# Substitutions in a minibinder against a bacterial DUF669 domain-containing protein

Target, a bacterial DUF669 domain-containing protein: MDLEQYGGLEVSQEDEQIAPGKYVMQYLEETEIRNDSGWIGCRMTFQIQGPKHQGRLVSGLFTVANPNSPKSVEIGKTELSALASSCGLTELKNTEQLKGIRFNGVVKINDNGYAELDPAYGKNFSRCEQGESILPKEEVAEPKPIEVDPLDSEEIPF

Starting minibinder: SNELARRLKSKFRKLAGTDSADRQGMVQAFEDAVDKTDGDDEEVISLFGAFESQLEALIKAENQ

Predicted starting complex, target first:
Amino acid sequence: MDLEQYGGLEVSQEDEQIAPGKYVMQYLEETEIRNDSGWIGCRMTFQIQGPKHQGRLVSGLFTVANPNSPKSVEIGKTELSALASSCGLTELKNTEQLKGIRFNGVVKINDNGYAELDPAYGKNFSRCEQGESILPKEEVAEPKPIEVDPLDSEEIPF
Amino acid sequence: SNELARRLKSKFRKLAGTDSADRQGMVQAFEDAVDKTDGDDEEVISLFGAFESQLEALIKAENQ
């Protein structure tokens, strides 16, 4: 059966390794991981939006507690703060705040050949230079003399 | 598999070295996290990559 005839299936998600580099991403979900040493990690999954490899997933892990490695906690919190700022947030109280917001992230290839997020102490997160917010759009701001469509509309009662 | 988990734990210990308490704390966290995967190769590989990224950031911070 020739599957390419059905729209190619977004084959840009080819089997090729995700090339290292900067991508537009958005947050999808997270898992909290704990162990007996008191370590707590936030493992986030992100979906690449482009410019290549749209739809592919990468993950990052942020340490939020580790009594045996205070520096790693400092790094993890710094990276999460930079992620939130790259999404236009001034504070991050709940990871649900990240949903639906695009940001630039950097991918690297790990020693086992898989792509993963490379936060670089927060330096590899940046804001997407989009003109519109992703979700709310805020068209409330009255972009223009409201009216309706200029073509076949004449029903604007005052 | 347990064999992959053992290899990646050994590799992570070598990358971290023995001279930093913070790095050893990450080694312990990685090894315990791997133990909780129950030997799932995909999870072990994903954890290794994520922890390696954190280790690299820690090493850079220690060298500043």
């Amino acid at each position: 059966m020739d599957l390419e005839q059905y729209g190619g299936l977004e084959v840009s998600q080819e089997d090729e390794q995700i090339a290292p580099g900067k991508y537009v991403m958005q947050y999808l979900e997270e898992t909290e991981i704990r162990n007996d040493s008191g370590w707590i990690g936030c493992r986030m999954t992100f979906q690449i939006q482009g410019p290549k490899h749209q739809g592919r997933l990468v993950s990052g892990l942020f340490t939020v507690a580790n009594p045996n490695s205070p520096k790693s906690v400092e790094i993890g919190k710094t990276e999460l703060s930079a992620l939130a700022s790259s999404c236009g947030l001034t504070e991050l109280k709940n990871t649900e705040q990240l949903k639906g917001i695009r940001f630039n992230g950097v991918v690297k290839i790990n020693d086992n050949g898989y792509a993963e997020l490379d936060p670089a102490y927060g330096k590899n997160f940046s804001r997407c230079e989009q003109g519109e917010s992703i979700l709310p759009k805020e068209e409330v701001a009255e972009p223009k003399p409201i009216e309706v469509d200029p073509l076949d509309s004449e029903e604007i009662p005052f | 598999s347990n064999e992959l988990a053992r290899r990646l734990k050994s590799k992570f210990r070598k990358l971290a070295g023995t001279d930093s308490a913070d790095r050893q704390g990450m080694v312990q966290a990685f090894e315990d996290a791997v133990d909780k995967t129950d030997g799932d190769d995909e999870e072990v590989i994903s954890l290794f990559g994520a922890f390696e990224s954190q280790l690299e950031a820690l090493i850079k911070a220690e060298n500043q």

Every structure described here was modelled, and every binding outcome was predicted from those models rather than measured.

## p.Gln28Asn

Gln28, in the binder's second helix, lay against target Ser37 and hydrogen-bonded to Asn68. Shortening it to asparagine was predicted to impair binding, so the starting sequence remained the working design. The mutant could not be placed reliably on the target. Its shorter amide may have fallen short of these loops.

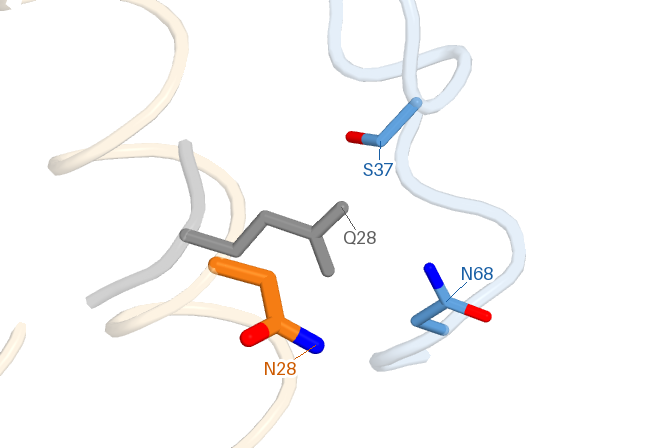
The p.Gln28Asn substitution near target Ser37 and Asn68, with the old side chain gray, the new one orange and target residues blue. Here and below, any dashes link polar atoms that lie close in one sampled model; a bond that most other predictions lack is treated as absent in the text.

## p.Glu62Gln

Glu62, near the end of the binder's third helix, had no lasting contact with the target. The glutamine mutant underperformed in silico and was dropped. Its binding position was uncertain, and the contacts did not explain the loss.

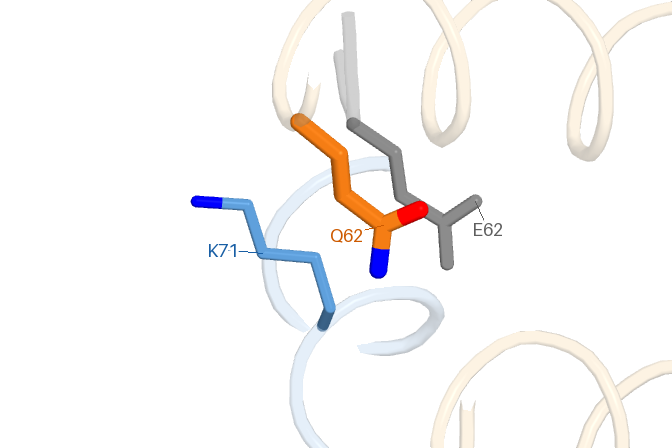
The p.Glu62Gln substitution, with target Lys71.

## p.Ser53Arg

Ser53, midway along the binder's third helix, only grazed target Lys108 and the stretch from Glu116 to Pro119. With arginine there, the modelled interaction got much stronger, and this mutant became the working design.

Arg53 formed a salt bridge with target Glu79, hydrogen-bonded to the Leu61 backbone and rested on Pro119. Its length and positive charge probably let it engage partners beyond the reach of serine. Elsewhere, binder Lys36 gained contact with target Arg34 and binder Ile45 with Asn112, while binder Gln54 stopped packing against Leu61.

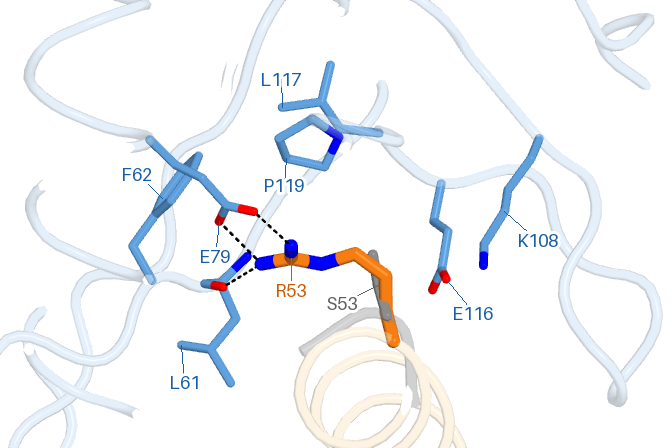
The p.Ser53Arg substitution among target residues including Leu61, Glu79 and Pro119.

## p.Leu58Pro

Leu58, in the binder's third helix, sat against Lys71 and Ile75 on a target helix. Proline was predicted to impair binding severely and was rejected. No dependable bound arrangement emerged. Proline lacks a backbone amide hydrogen, so it probably distorted the helix as well as removing a hydrophobic contact.

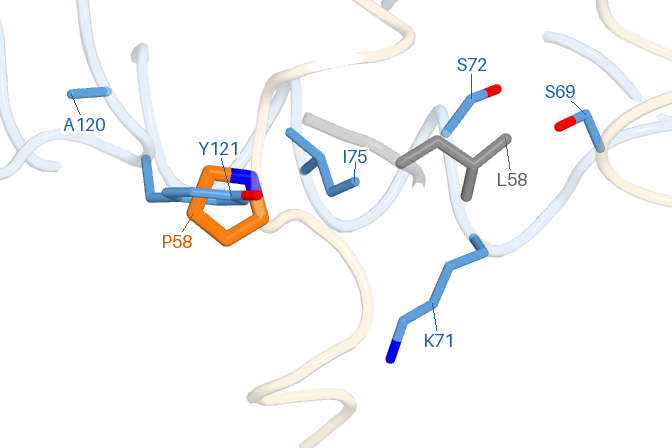
The p.Leu58Pro mutant laid onto the earlier design's pose, near target Lys71 and Ile75.

## p.Phe51Leu

Binder Phe51, also in the third helix, packed against target Trp39 and Leu61. The modelled interaction got weaker with leucine, and phenylalanine stayed.

Leu51 touched the same residues, but probably covered this hydrophobic patch less well than an aromatic ring. Binder Glu56 also lost its salt bridge to target Lys108, although binder Asp32 gained a hydrogen bond to Ser37.

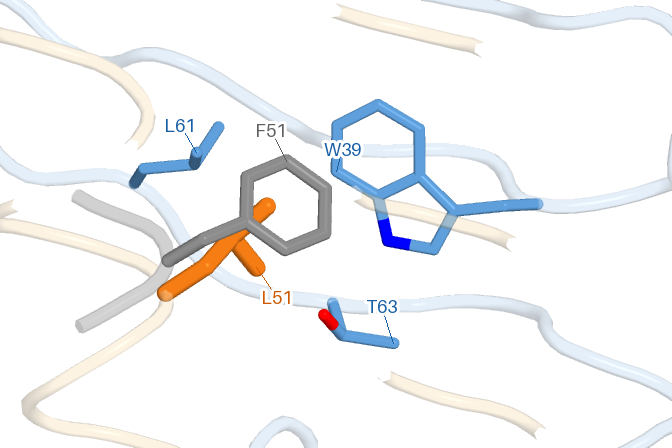
The p.Phe51Leu substitution beside target Trp39 and Leu61.

## p.Ala33Val and p.Glu52Gln

Ala33, in the binder's second helix, brushed target Asn35 and Trp39. Glu52, in the third, lay against the similarly charged target Asp111. The double mutant outperformed the working design in silico, and both substitutions were carried forward.

Val33 packed against Trp39, and Gln52 hydrogen-bonded to Asp111. Added hydrophobic contact and relief of charge repulsion were both plausible causes, but neither substitution was tested alone. Binder Asp32 and Gln54 gained hydrogen bonds to target Ser37 and the Thr63 backbone, respectively, while binder Gln28 lost its packing against Ser37, and Lys36 against Arg34.

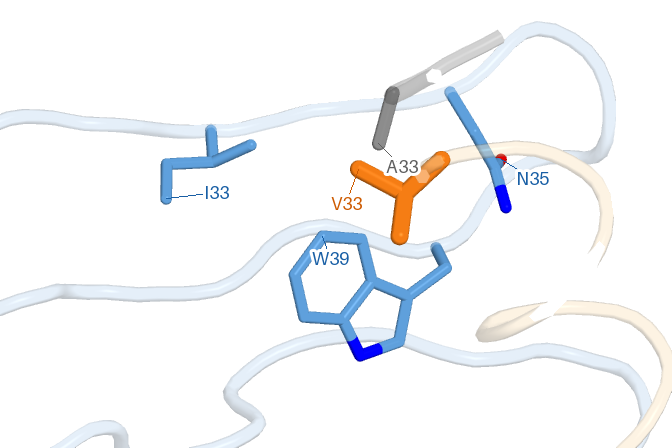
The p.Ala33Val substitution near target Ile33, Asn35 and Trp39.

## p.Lys36Gln

Lys36, in the binder's second helix, leaned on target Asn35 and formed a salt bridge with Asp36. Glutamine left predicted binding essentially unchanged and was not adopted.

Gln36 kept the Asn35 contact and hydrogen-bonded to the target Arg34 backbone, perhaps making up for the salt bridge. Binder Asp22 lost a hydrogen bond to target Ser69.

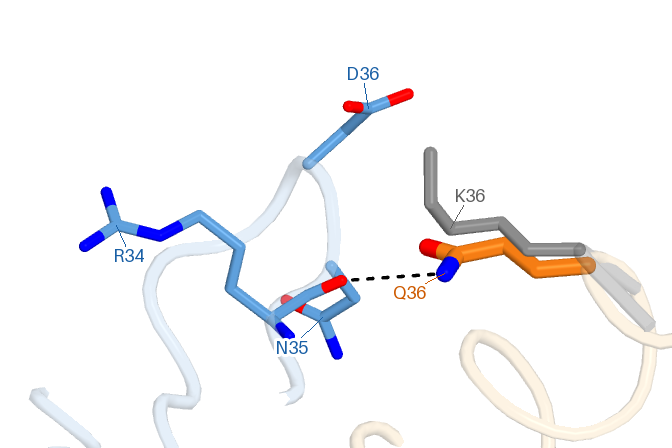
The p.Lys36Gln substitution beside target Arg34, Asn35 and Asp36.

## p.Ala50Gly

Ala50, in the binder's third helix, rested on target Leu61. Removing its methyl group was predicted to improve binding, and the glycine joined the working design.

Gly50 itself made only glancing contact with Leu61 and Glu116. However, binder Gln54 now hydrogen-bonded to the target Leu61 backbone and packed against Phe62, and binder Val33 reached Asn35. Glycine usually destabilizes helices, but here it may have let the helix settle closer to the target strand.

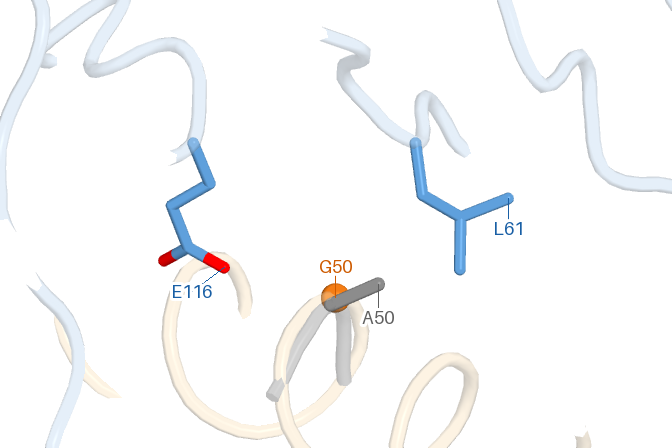
The p.Ala50Gly substitution near target Leu61 and Glu116.

## p.Leu47Asp

Leu47, in the binder's third helix, lightly touched target Ile33, Arg43 and Leu61. The aspartate mutant underperformed in silico and was set aside.

Asp47 did form a salt bridge with Arg43, but binder Val33 lost contact with target Asn35. Stripping water from a carboxylate near hydrophobic side chains may have cost more than the ion pair returned.

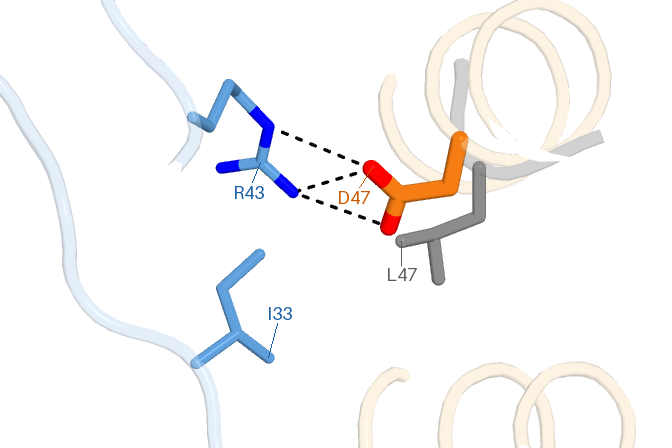
The p.Leu47Asp substitution near target Ile33 and Arg43.

## p.Glu43Lys

Glu43, early in the binder's third helix, formed a salt bridge with target Arg43. Reversing its charge made little difference to the modelled interaction, and the working design stood.

Lys43 found no persistent partner, which suggested that the salt bridge had contributed little. An unfavorable approach between binder Glu56 and target Asp111 also disappeared, possibly offsetting the loss.

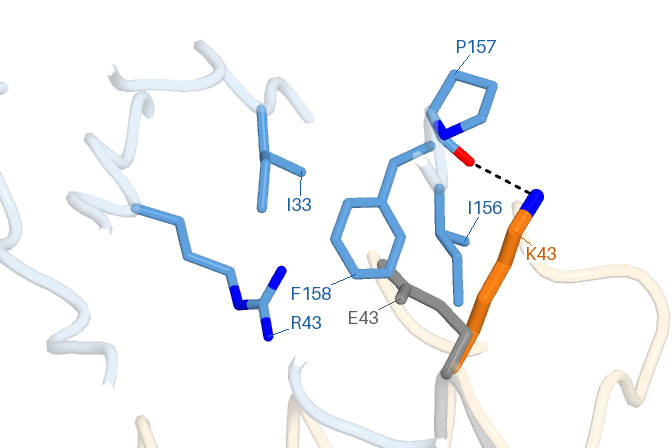
The p.Glu43Lys substitution, with target Ile33, Arg43 and Ile156 to Phe158.

## p.Gln52Tyr and p.Arg53Phe

Binder Gln52 hydrogen-bonded to target Asp111, while its neighbor Arg53 engaged Glu79, Pro119 and the Leu61 backbone. With both made aromatic, the modelled interaction got weaker, and neither substitution was kept.

Tyr52 lay against Asp111, and Phe53 against target Lys108, Asn110 and Glu116 to Asp118. Binder Gln54 lost its contacts with Phe62 and the Thr63 backbone, and binder Glu56 traded repulsion from Asp111 for repulsion from Asp118. Binder Lys11 gained a salt bridge to Asp111, and the binder Gly50 backbone a hydrogen bond to Glu116. Losing the arginine's polar contacts was a likely cause, though the tyrosine's share could not be separated.

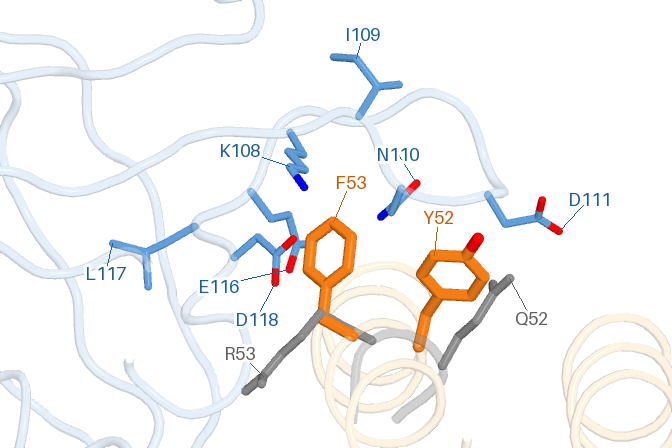
The p.Gln52Tyr and p.Arg53Phe substitutions among target residues including Lys108, Asp111 and Glu116.

## p.Gln28His

By this stage, binder Gln28 only skimmed target Asn35 and Ser37. The histidine mutant performed about as well as the working design in silico and was not retained.

His28 just grazed Asn35. The position had apparently become peripheral since the asparagine mutant, which was made when Gln28 still bonded to target Asn68.

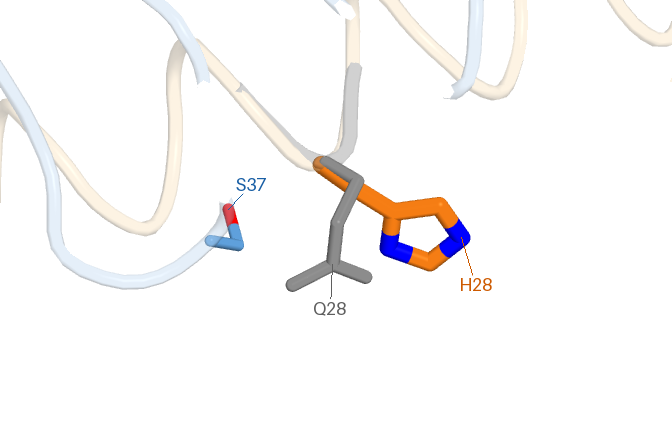
The p.Gln28His substitution near target Ser37.

## p.Glu56Asp

Glu56, in the binder's third helix, formed a salt bridge with target Lys108 but also lay near acidic Asp111. Aspartate was predicted neither to improve nor to impair binding appreciably, so glutamate stayed.

The shorter Asp56 scarcely reached Lys108 and no longer approached Asp111. The lost attraction and lost repulsion may have cancelled.

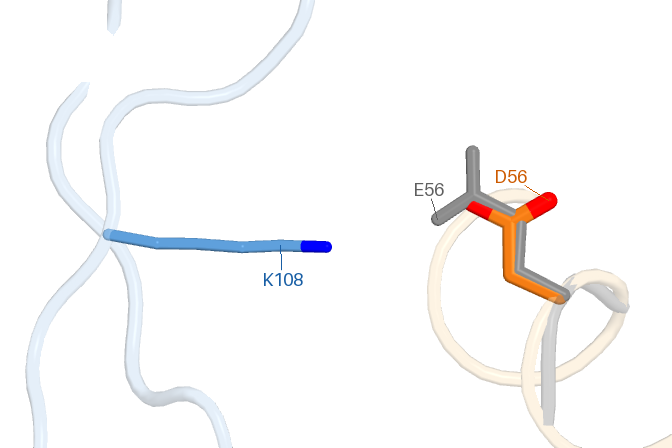
The p.Glu56Asp substitution beside target Lys108.

## p.Asp22Val

Asp22, early in the binder's second helix, nestled against target Ser69 and Lys71. Its backbone hydrogen-bonded to Ser69, and its side chain to the Lys71 backbone. Valine was predicted to impair binding and was discarded.

Val22 kept the packing and the Ser69 bond but could not bond to Lys71. Aspartate probably suited this spot because it could cap an exposed backbone amide at the start of the target helix. Binder Gln54 also lost contact with target Phe62, while binder Glu56 moved clear of Asp111.

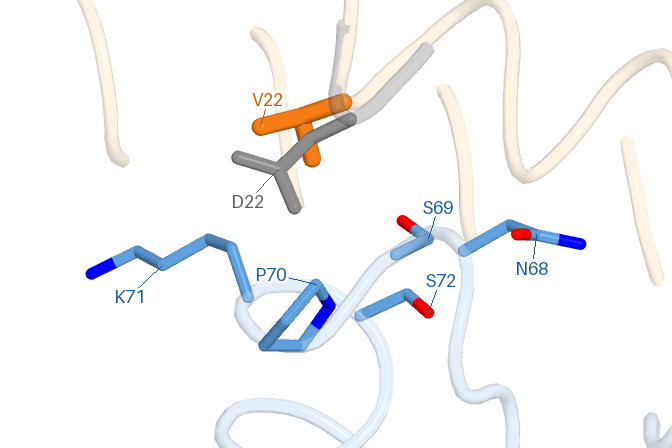
The p.Asp22Val substitution beside target Asn68 to Ser72.

## p.Gln52Ile

Binder Gln52 donated a hydrogen bond to target Asp111. With isoleucine in its place, the modelled interaction held roughly steady, and the working design was unchanged.

Ile52 hardly touched Asp111. The binder Ile45 backbone gained a hydrogen bond to target Asn112, and binder Gln54 lost contact with Phe62. The Asp111 bond thus seemed dispensable. If p.Glu52Gln had helped earlier, it had more likely done so by removing a negative charge.

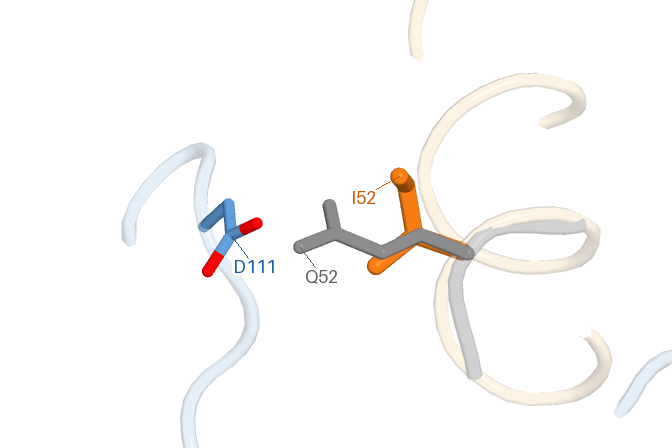
The p.Gln52Ile substitution next to target Asp111.

## p.Lys36Asn and p.Ala57Tyr

Binder Lys36 contacted target Asn35 and Asp36, while Ala57, in the third helix, lightly touched target Ile75 and Glu79. This double mutant underperformed in silico and was not carried forward.

Asn36 had no stable partner. Tyr57 packed against target Ile75 and Ala120 and hydrogen-bonded to Asp118 and the Ala120 backbone, but binder Gln54 lost contact with Phe62, and binder Ala61 with Tyr121. The bulky ring may have displaced the helix, or the loss at position 36 may have mattered; the mutant could not distinguish these.

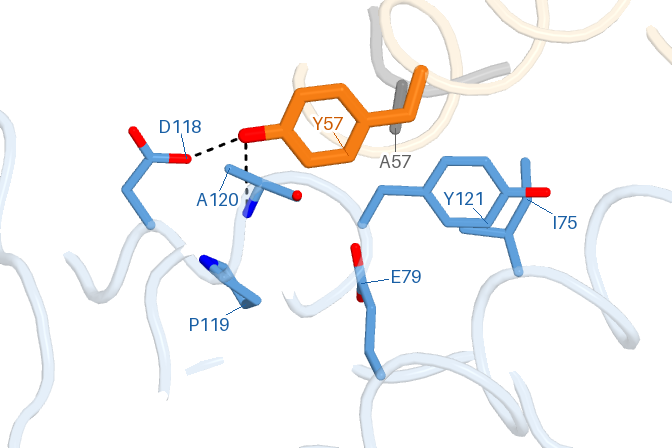
The p.Ala57Tyr substitution among target Ile75, Glu79 and Asp118 to Tyr121.

## The final design

The best design carried p.Ala33Val, p.Ala50Gly, p.Glu52Gln and p.Ser53Arg. It far outperformed the starting design in silico, and its interface was modelled with confidence.

Final sequence: SNELARRLKSKFRKLAGTDSADRQGMVQAFEDVVDKTDGDDEEVISLFGGFQRQLEALIKAENQ

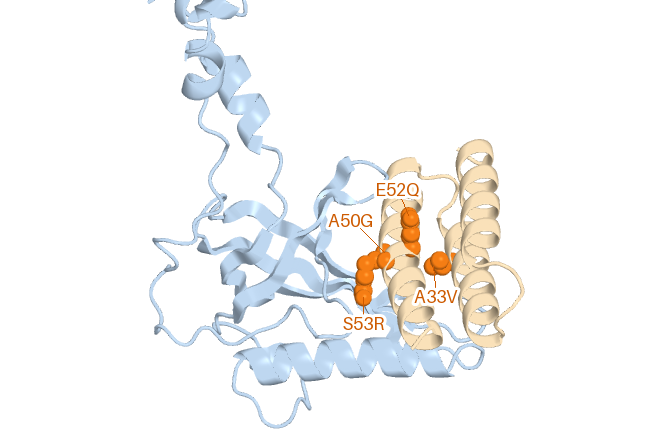
The whole final complex, with the target pale blue, the binder pale orange and side chains that differ from the start shown as orange spheres.

## What the predictions favored against this target

The binder's second and third helices carried the interface. Above all, the predictions favored arginine at binder position 53, reaching target Glu79 and the Leu61 backbone. They preferred aromatic Phe51 over target Trp39 and Leu61, and a hydrogen-bond acceptor, Asp22, at the start of the target helix. Glycine at 50 left apparent room for binder Gln54 to bond along the target strand from Leu61 to Thr63. Hydrophobic Val33 against Trp39 and a neutral residue at 52 beside Asp111 were favored as a pair, and Leu58 supplied hydrophobic contact with Ile75.

The salt bridges from binder positions 36, 43 and 56 could each be given up with little predicted cost. The predictions argued against proline at 58, aspartate at 47, paired aromatics at 52 and 53, and tyrosine at 57 combined with asparagine at 36. In the starting design, they also disfavored asparagine at 28 and glutamine at 62.